# Reshaping a minibinder for a response regulator

The starting design is a helical minibinder of 92 residues. Its target is a response regulator from Hyphomicrobiales, or possibly one domain of it.

Target sequence: MRILVADDVEVMRISLDHALRSAGHDVSLVGTGNAALALLQESRFDAAVLDLWMPDGDGLSVLRRIRDKQPELRIFVITGGGPRLPIEAAALISEIWGAERVFIKPFDEEELLASLRRPL

Starting design: SQARLIRLLLKLFEKADKAKDAAEVRQALYEFLDDLGKNAEEKKARVAKMSDKNVDIFIFFLKQIFEEGTKSREEAEREADKFMAELEKKYQ

A model of the two together, with the target as the first chain:
């Protein structure tokens, strides 16, 4: 699959890139919400893996703006929570706006890979 | 469609704003989840486990995302700071 990964933490991007490429996926990496939106609007992806907390446009805003325009994009959310928003609330908000599955940091990357293997 | 979600969210926000107590806020949220449909019982169970404080936080941030694009990031952050300060007074 062609997968976009949006996370502002370099170590996380490298770890996800390695796991996803080793599973045979094509991966694009971005560090900001605005960069994710730009790529999603100009290129076709099968799935997006979004961190909710990024410096210039959080993943919830990306989720809201993309769901209307690309209803077939599979969206997975990663979150460690924010200082103001409990993790459980963030997960539920993400699901309401169309996330297929939410992974709470720290999470097993193999669970993400297994979710990607599932057909819709 | 997103249009249906928007109508359901507007109904939720109106009812939550008019709610007299936490029970009425929760009832408005349960009705919203029922109207939304997908996995409603599972989502309601998750809400039932939240504290009243966390339900207030949930609705605030759901509304802030709904309003995305109508205000600057700096304005949204100021509103969140104000909300959190008022919330601490409410539950302290």
């Amino acid at each position: 699959m062609r997968i976009l990964v949006a996370d502002d933490v370099e170590v996380m991007r490298i770890s996800l890139d390695h796991a996803l490429r080793s599973a045979g996926h094509d991966v694009s990496l971005v560090g900001t919400g605005n960069a994710a939106l730009a790529l999603l609007q100009e290129s076709r992806f099968d799935a997006a893996v979004l961190d909710l907390w990024m410096p210039d446009g959080d993943g919830l805003s990306v989720l809201r703006r993309i769901r209307d325009k690309q209803p077939e994009l599979r969206i997975f959310v990663i979150t460690g929570g924010g200082p103001r928003l409990p993790i459980e609330a963030a997960a539920l908000i993400s699901e309401i706006w169309g996330a297929e599955r939410v992974f709470i940091k720290p999470f097993d990357e193999e669970e993400l890979l297994a979710s990607l293997r599932r057909p819709l | 469609s997103q249009a249906r979600l928007i109508r359901l969210l507007l109904k939720l926000f109106e009812k939550a704003d008019k709610a007299k107590d936490a029970a009425e806020v929760r009832q408005a949220l349960y009705e919203f989840l029922d109207d939304l449909g997908k996995n409603a019982e599972e989502k309601k169970a998750r809400v039932a486990k939240m504290s009243d404080k966390n339900v207030d936080i949930f609705i605030f941030f759901l509304k802030q995302i709904f309003e995305e694009g109508t205000k600057s990031r700096e304005e949204a952050e100021r509103e969140a700071d104000k909300f959190m300060a008022e919330l601490e007074k409410k539950y302290q």

All structures and outcomes here are computed, with each effect coming from a comparison of predicted interfaces rather than a measurement.

The binder lays helix 4 along a largely hydrophobic stretch of the target, including L85, P86, A89, L92, I93, I96 and W97. Binder helix 1 also meets target W97, and helix 2 meets target I96. Helices 3 and 5 reach two charged target residues, E95 and R84, respectively.

Every mutation is in the binder. Each design is built from and compared with the running best, initially the starting design.

## D81S

Binder D81, in helix 5, forms a salt bridge with target R84.

Q: Is D81S a gain, a loss or neutral for predicted binding?

A: Neutral, so it is not kept. S81 hydrogen-bonds to target R84, which may make up for the missing charge pair.

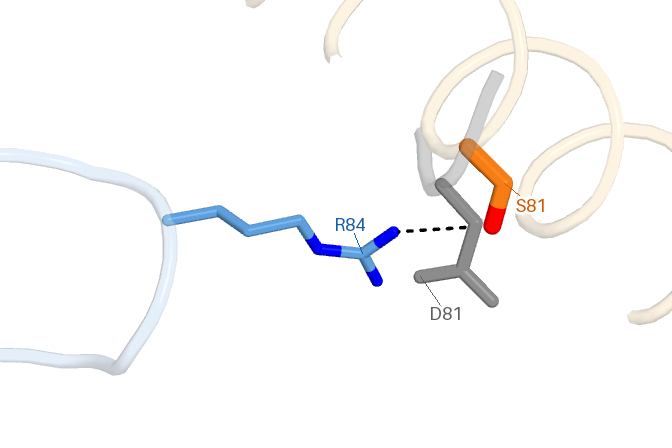
D81S beside target R84, with the old side chain in gray, the new in orange and the target in blue. In every panel, a dashed line is a polar contact in that particular model; only those that persist from model to model count as bonds in the text.

## I57V

In helix 4, binder I57 rests against target L85 and P86.

Q: Would I57V be expected to strengthen or weaken the binder's hold on the target?

A: Neither, and I57 stays. Valine reaches the same two residues, suggesting that isoleucine's extra carbon adds little here.

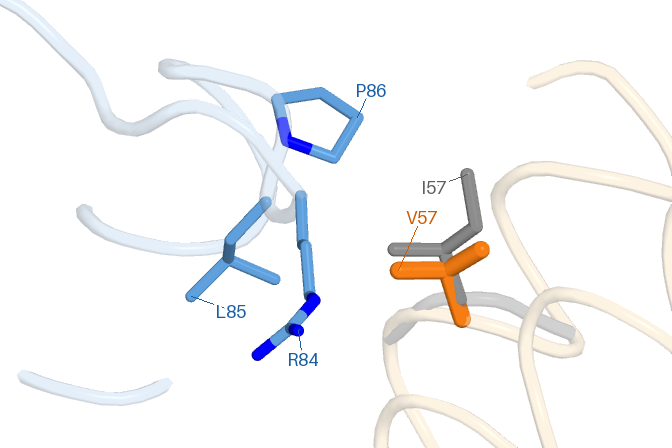
I57V with target R84, L85 and P86.

## F58R

Binder F58, also in helix 4, nestles among target A89, L92, I93 and I96.

Q: Does F58R gain or lose predicted affinity relative to the running best?

A: It loses a great deal and is dropped. The binder cannot be placed reliably, so its new contacts are unknown. Burying a charge in this nonpolar patch is probably costly.

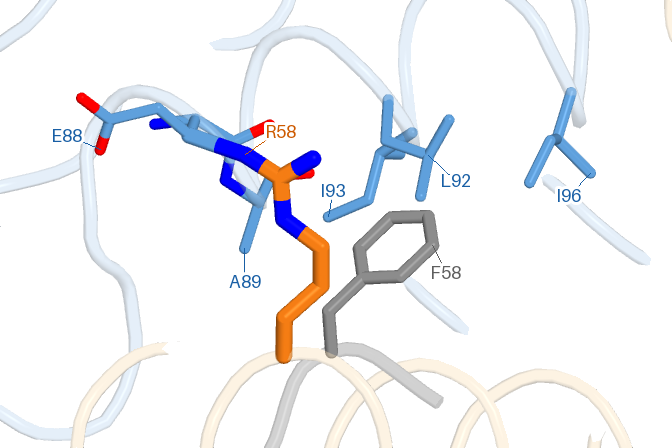
F58R with target E88, A89, L92, I93 and I96.

## M84E

Binder M84, in helix 5, lies against target R84.

Q: Would the predictions prefer M84E to the running best for engaging the target?

A: No, neither is favored, so M84 remains. Glutamate keeps the contact and adds a salt bridge to target R84. The cost of drawing the charges out of water may offset their attraction.

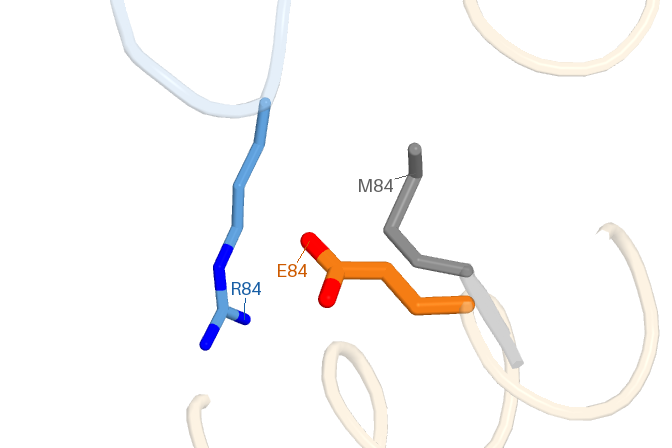
Binder mutation M84E beside target R84.

## F61V

The ring of binder F61, in helix 4, leans on target R84 and L85.

Q: Is F61V predicted to improve on the running best?

A: No, it is a step backward. V61 touches target L85 and I93 but misses R84, and binder F58 loses contact with target I96. The smaller side chain seems unable to replace the ring's broad surface.

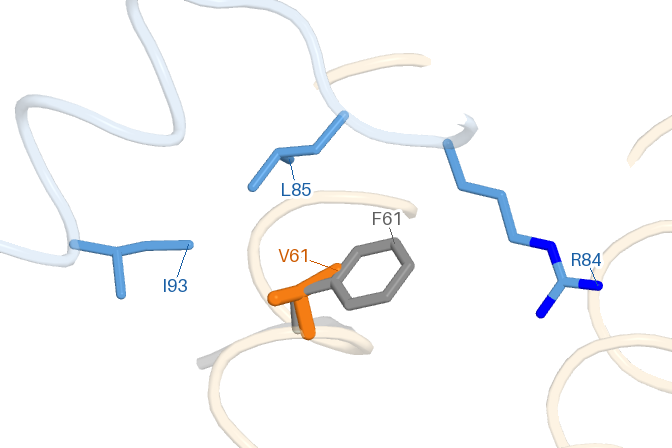
F61V with target R84, L85 and I93.

## F58Q

Glutamine replaces binder F58, the ring that sits against target A89, L92, I93 and I96.

Q: For predicted binding, does F58Q count as a gain, a loss or neutral?

A: A loss. Q58 keeps those partners except target I96, which binder L62 picks up, and binder M50 loses target A89. Together with the arginine result, this suggests that the patch prefers a nonpolar partner.

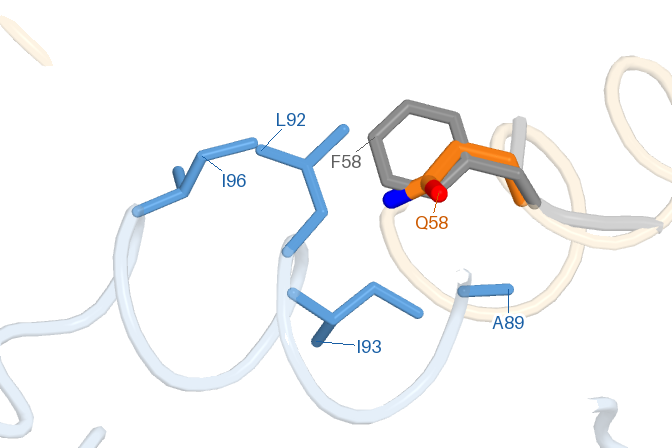
F58Q with target A89, L92, I93 and I96.

## E77T

Binder E77, in helix 5, only grazes target R84.

Q: With E77T, is the design predicted to grip the target less tightly or more tightly?

A: Neither, so it is set aside. T77 has no consistent target contact, and binder M84 loses its packing with target R84. Neither interaction appears to matter much in this design.

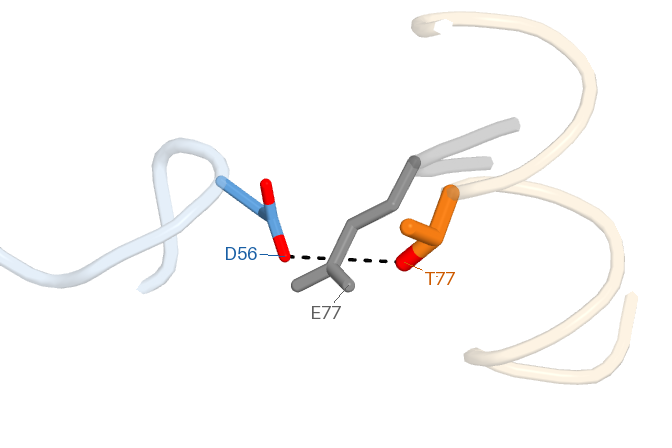
E77T with target D56.

## Q2V and R46N

Binder Q2, in helix 1, brushes target R64, D68 and W97. Binder R46, in helix 3, makes a salt bridge with target E95.

Q: Do Q2V and R46N together lose or gain predicted affinity?

A: They lose heavily. V2 rests on target D68, while N46 finds no lasting partner. Binder M50 loses target A89, and binder E42 is no longer near the like charge of target E95. The broken salt bridge is a plausible cause, but this design cannot separate the two mutations.

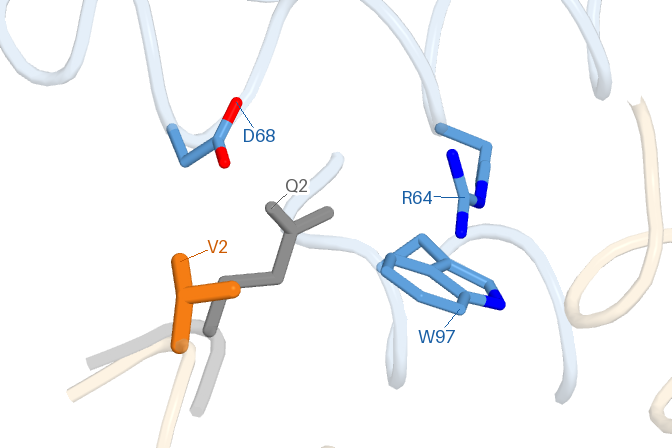
Q2V with target R64, D68 and W97.

## R46Y

Here binder R46, the partner of target E95, changes alone to tyrosine.

Q: Would R46Y be preferred over the running best?

A: No, the running best is predicted to bind far better. Y46 lies against target E88, and the salt bridge is gone. Binder M50 and I57 also lose target A89 and P86, respectively. Aromatic packing seems a poor substitute for the charge pair.

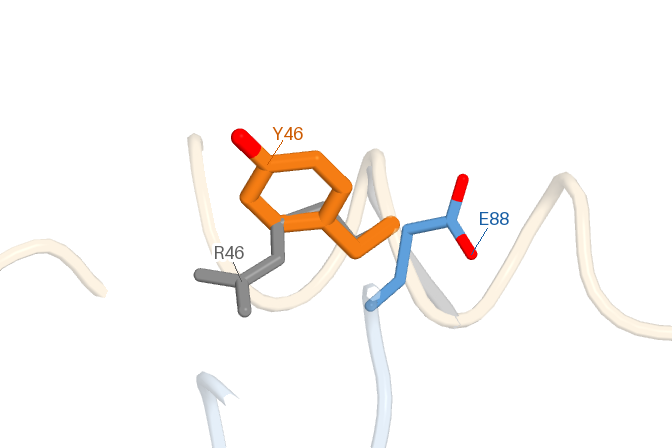
R46Y with target E88, the old binder overlaid on the new pose.

## Q2R

Arginine replaces binder Q2, which has only glancing contact with target R64, D68 and W97.

Q: Is Q2R a predicted improvement on the running best?

A: No, they are roughly equal, and Q2 stays. R2 contacts target W97 and forms a salt bridge with target D68, while binder F66 also reaches that tryptophan. However, R2 sits near positively charged target R64, and repulsion may cancel the benefit.

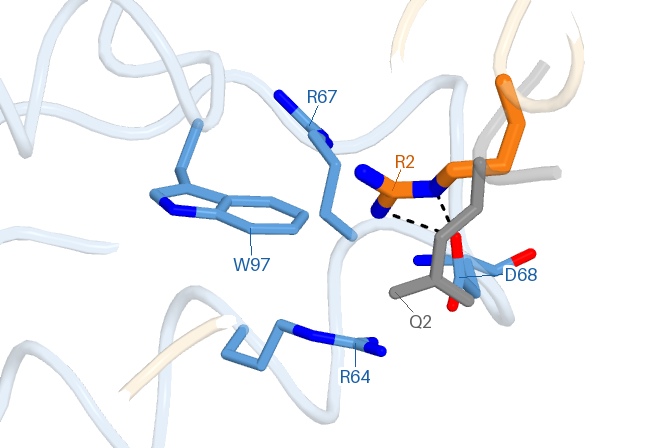
Q2R with target R64, R67, D68 and W97.

## R46M

Methionine, long and uncharged, replaces the binder arginine that pairs with target E95.

Q: Should R46M be labelled a gain, a loss or neutral for computed binding?

A: A large loss. M46 merely skims target E88 and L92. Binder L62 gains target I96, while binder M84 loses target R84. Length alone is apparently not enough at position 46, which again points to the charge.

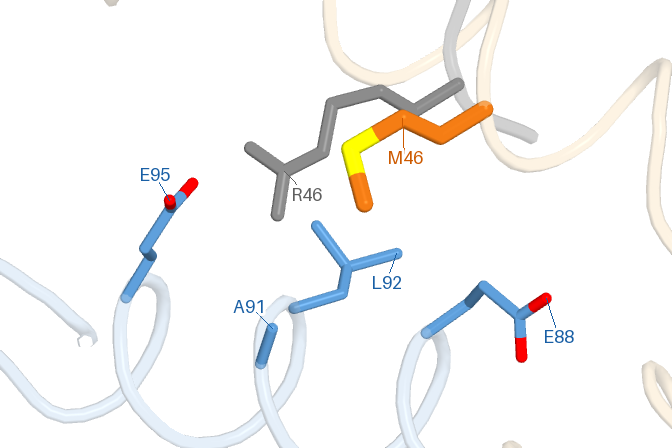
R46M with target E88, A91, L92 and E95.

## M50Q and N54M

Binder M50, in the loop before helix 4, touches target E88 and A89. Binder N54, within that helix, touches target P86.

Q: Would M50Q with N54M be expected to bind better or worse?

A: Worse. Q50 keeps target E88 but loses A89, M54 stays on target P86, and binder I65 gains target I93. Reduced nonpolar packing at position 50 could be responsible, though neither mutation is tested alone.

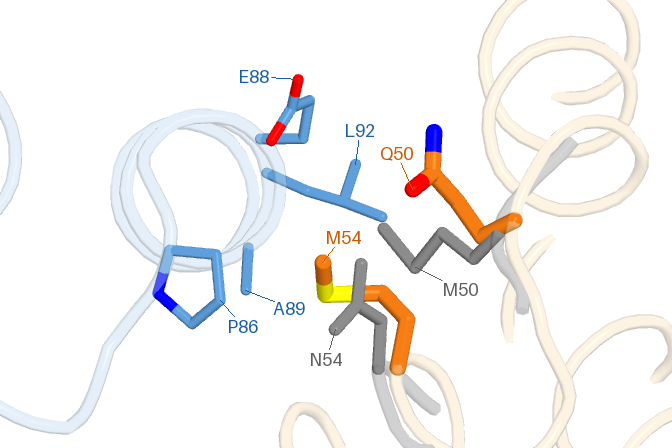
M50Q and N54M with target P86, E88, A89 and L92.

## V47A and R73Q

Binder V47, in helix 3, lightly touches target L92. Binder R73, in helix 5, just reaches target P55, D56 and G57.

Q: Relative to the running best, does V47A with R73Q gain or lose predicted affinity?

A: It loses. A47 still grazes target L92, and Q73 has no stable target contact. Binder L33, K43 and R46 gain target I96, E95 and A91, respectively, while binder I65 loses target L60. These scattered changes do not clearly explain the result.

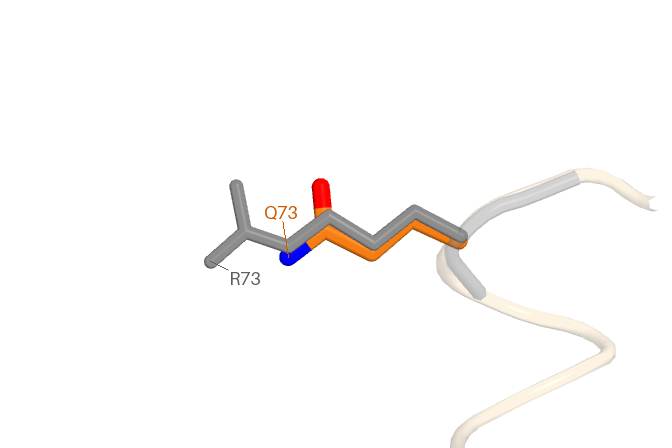
R73Q, the old binder overlaid on the new pose, with no target residue near enough to draw.

## I65V

Binder I65, in helix 4, sits against target L60, R64 and W97, with a backbone hydrogen bond to that arginine.

Q: Would I65V be favored over the running best for engaging the target?

A: Yes, it is predicted to bind better and becomes the running best. V65 keeps the same packing partners, though the hydrogen bond is absent in this model. Binder L62 now reaches target I96, and binder F66 reaches target W97. The smaller side chain may let helix 4 settle more snugly.

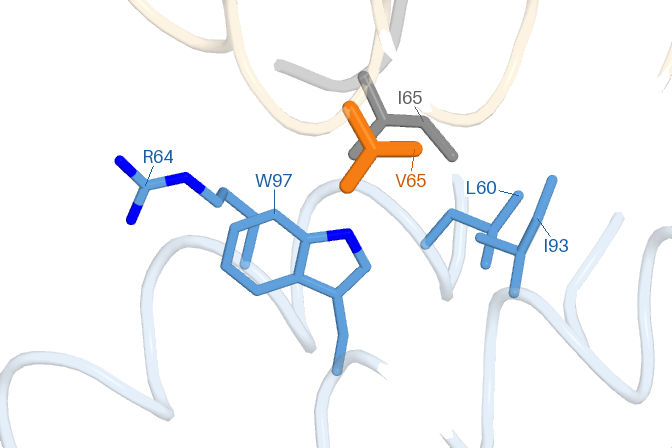
I65V with target L60, R64, I93 and W97.

## R46N

With I65V carried forward, asparagine replaces binder R46, which still pairs with target E95.

Q: Is R46N alone predicted to be an improvement?

A: No, it is a step backward. N46 makes no steady contact with the target, and a salt bridge that the running best has between binder E77 and target R84 also disappears. Every replacement tried at position 46 removes the positive charge, the likely common cause.

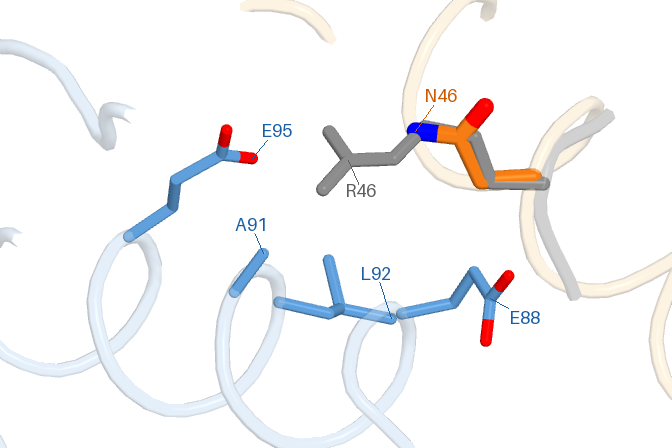
R46N with target E88, A91, L92 and E95.

## K43W

Binder K43, in helix 3, lies along target L92.

Q: Is K43W a gain, a loss or neutral for modelled binding?

A: A large loss. W43 contacts target L92, E95 and I96 and hydrogen-bonds to the glutamate, while binder Q2 gains packing with target D68. But binder L62 loses target I96, and binder E77 loses its bridge to target R84. The bulky ring may win its contacts at the expense of the wider fit.

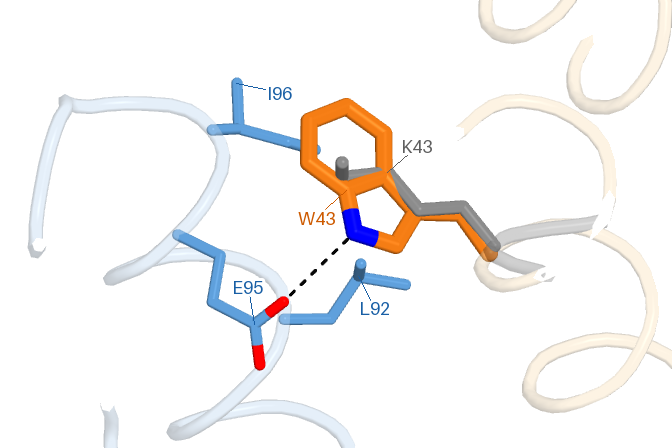
K43W with target L92, E95 and I96.

## N54V and M84D

Binder N54 meets target P86, and binder M84 meets target R84 in the same target loop.

Q: Are N54V and M84D together expected to tighten or loosen binding to the target?

A: Neither, so the pair is not kept. V54 touches target P86 and E88, and D84 forms a salt bridge with target R84. Binder E77 loses its own bridge to that arginine, and binder M50 loses target A89. The exchanges may simply balance.

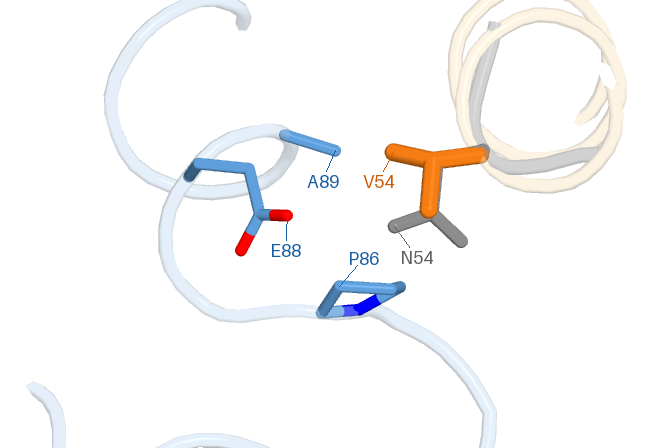
N54V with target P86, E88 and A89.

## Q2L and F66T

In the running best, binder Q2 hydrogen-bonds to target D68, and binder F66, in helix 4, rests on target W97.

Q: Do Q2L and F66T together lose or gain predicted affinity?

A: They gain, and both are carried forward. L2 lies against target D68 and W97. T66 keeps contact with target W97 and makes a backbone hydrogen bond to target R64. A better fit around the tryptophan may help, but neither mutation can be credited alone.

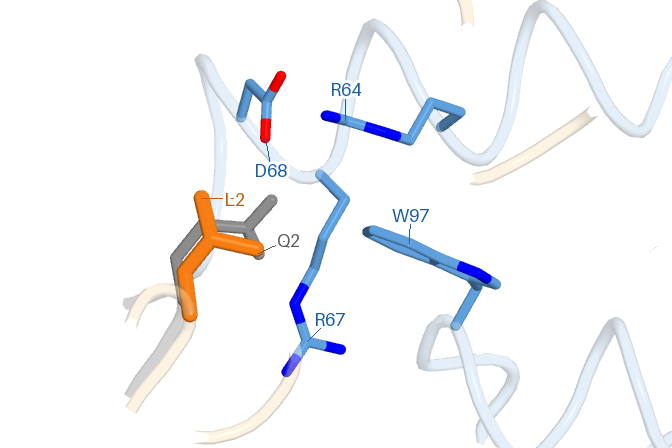
Q2L with target R64, R67, D68 and W97.

## The design with Q2L, I65V and F66T

The best design overall carries Q2L, I65V and F66T. It is predicted to bind far better than the start, and its interface is modelled with confidence.

Final design: SLARLIRLLLKLFEKADKAKDAAEVRQALYEFLDDLGKNAEEKKARVAKMSDKNVDIFIFFLKQVTEEGTKSREEAEREADKFMAELEKKYQ

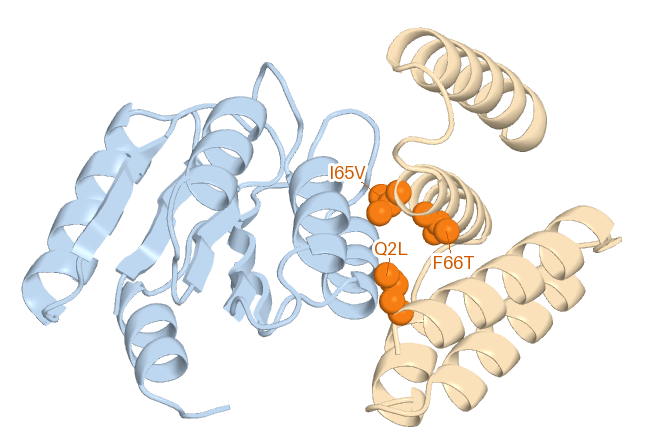
The whole complex, with the target in pale blue, the binder in pale orange and the Q2L, I65V and F66T side chains as orange spheres.

## What this target wants from a binder

The predictions favor a hydrophobic face on binder helix 4. Phenylalanine suits position 58, against target A89, L92, I93 and I96, and position 61, against target R84 and L85. Binder L62 extends that face, and position 57 accepts isoleucine or valine. In helix 3, they favor arginine at 46, opposite target E95.

Around target W97 and R64, they prefer valine to isoleucine at binder position 65, and favor leucine at 2 together with threonine at 66. Binder L5 and L9 complete the packing on the tryptophan, while V65 and T66 both make backbone hydrogen bonds to the arginine in the final model.

The predictions argue against polar or charged side chains at binder position 58, shrinking 61, removing the charge at 46, and placing a bulky ring at 43. Binder positions 77, 81 and 84 tolerate the changes tried, and new salt bridges from 2 or 84 bring no clear predicted gain. An added contact is best judged alongside what happens across the rest of the interface.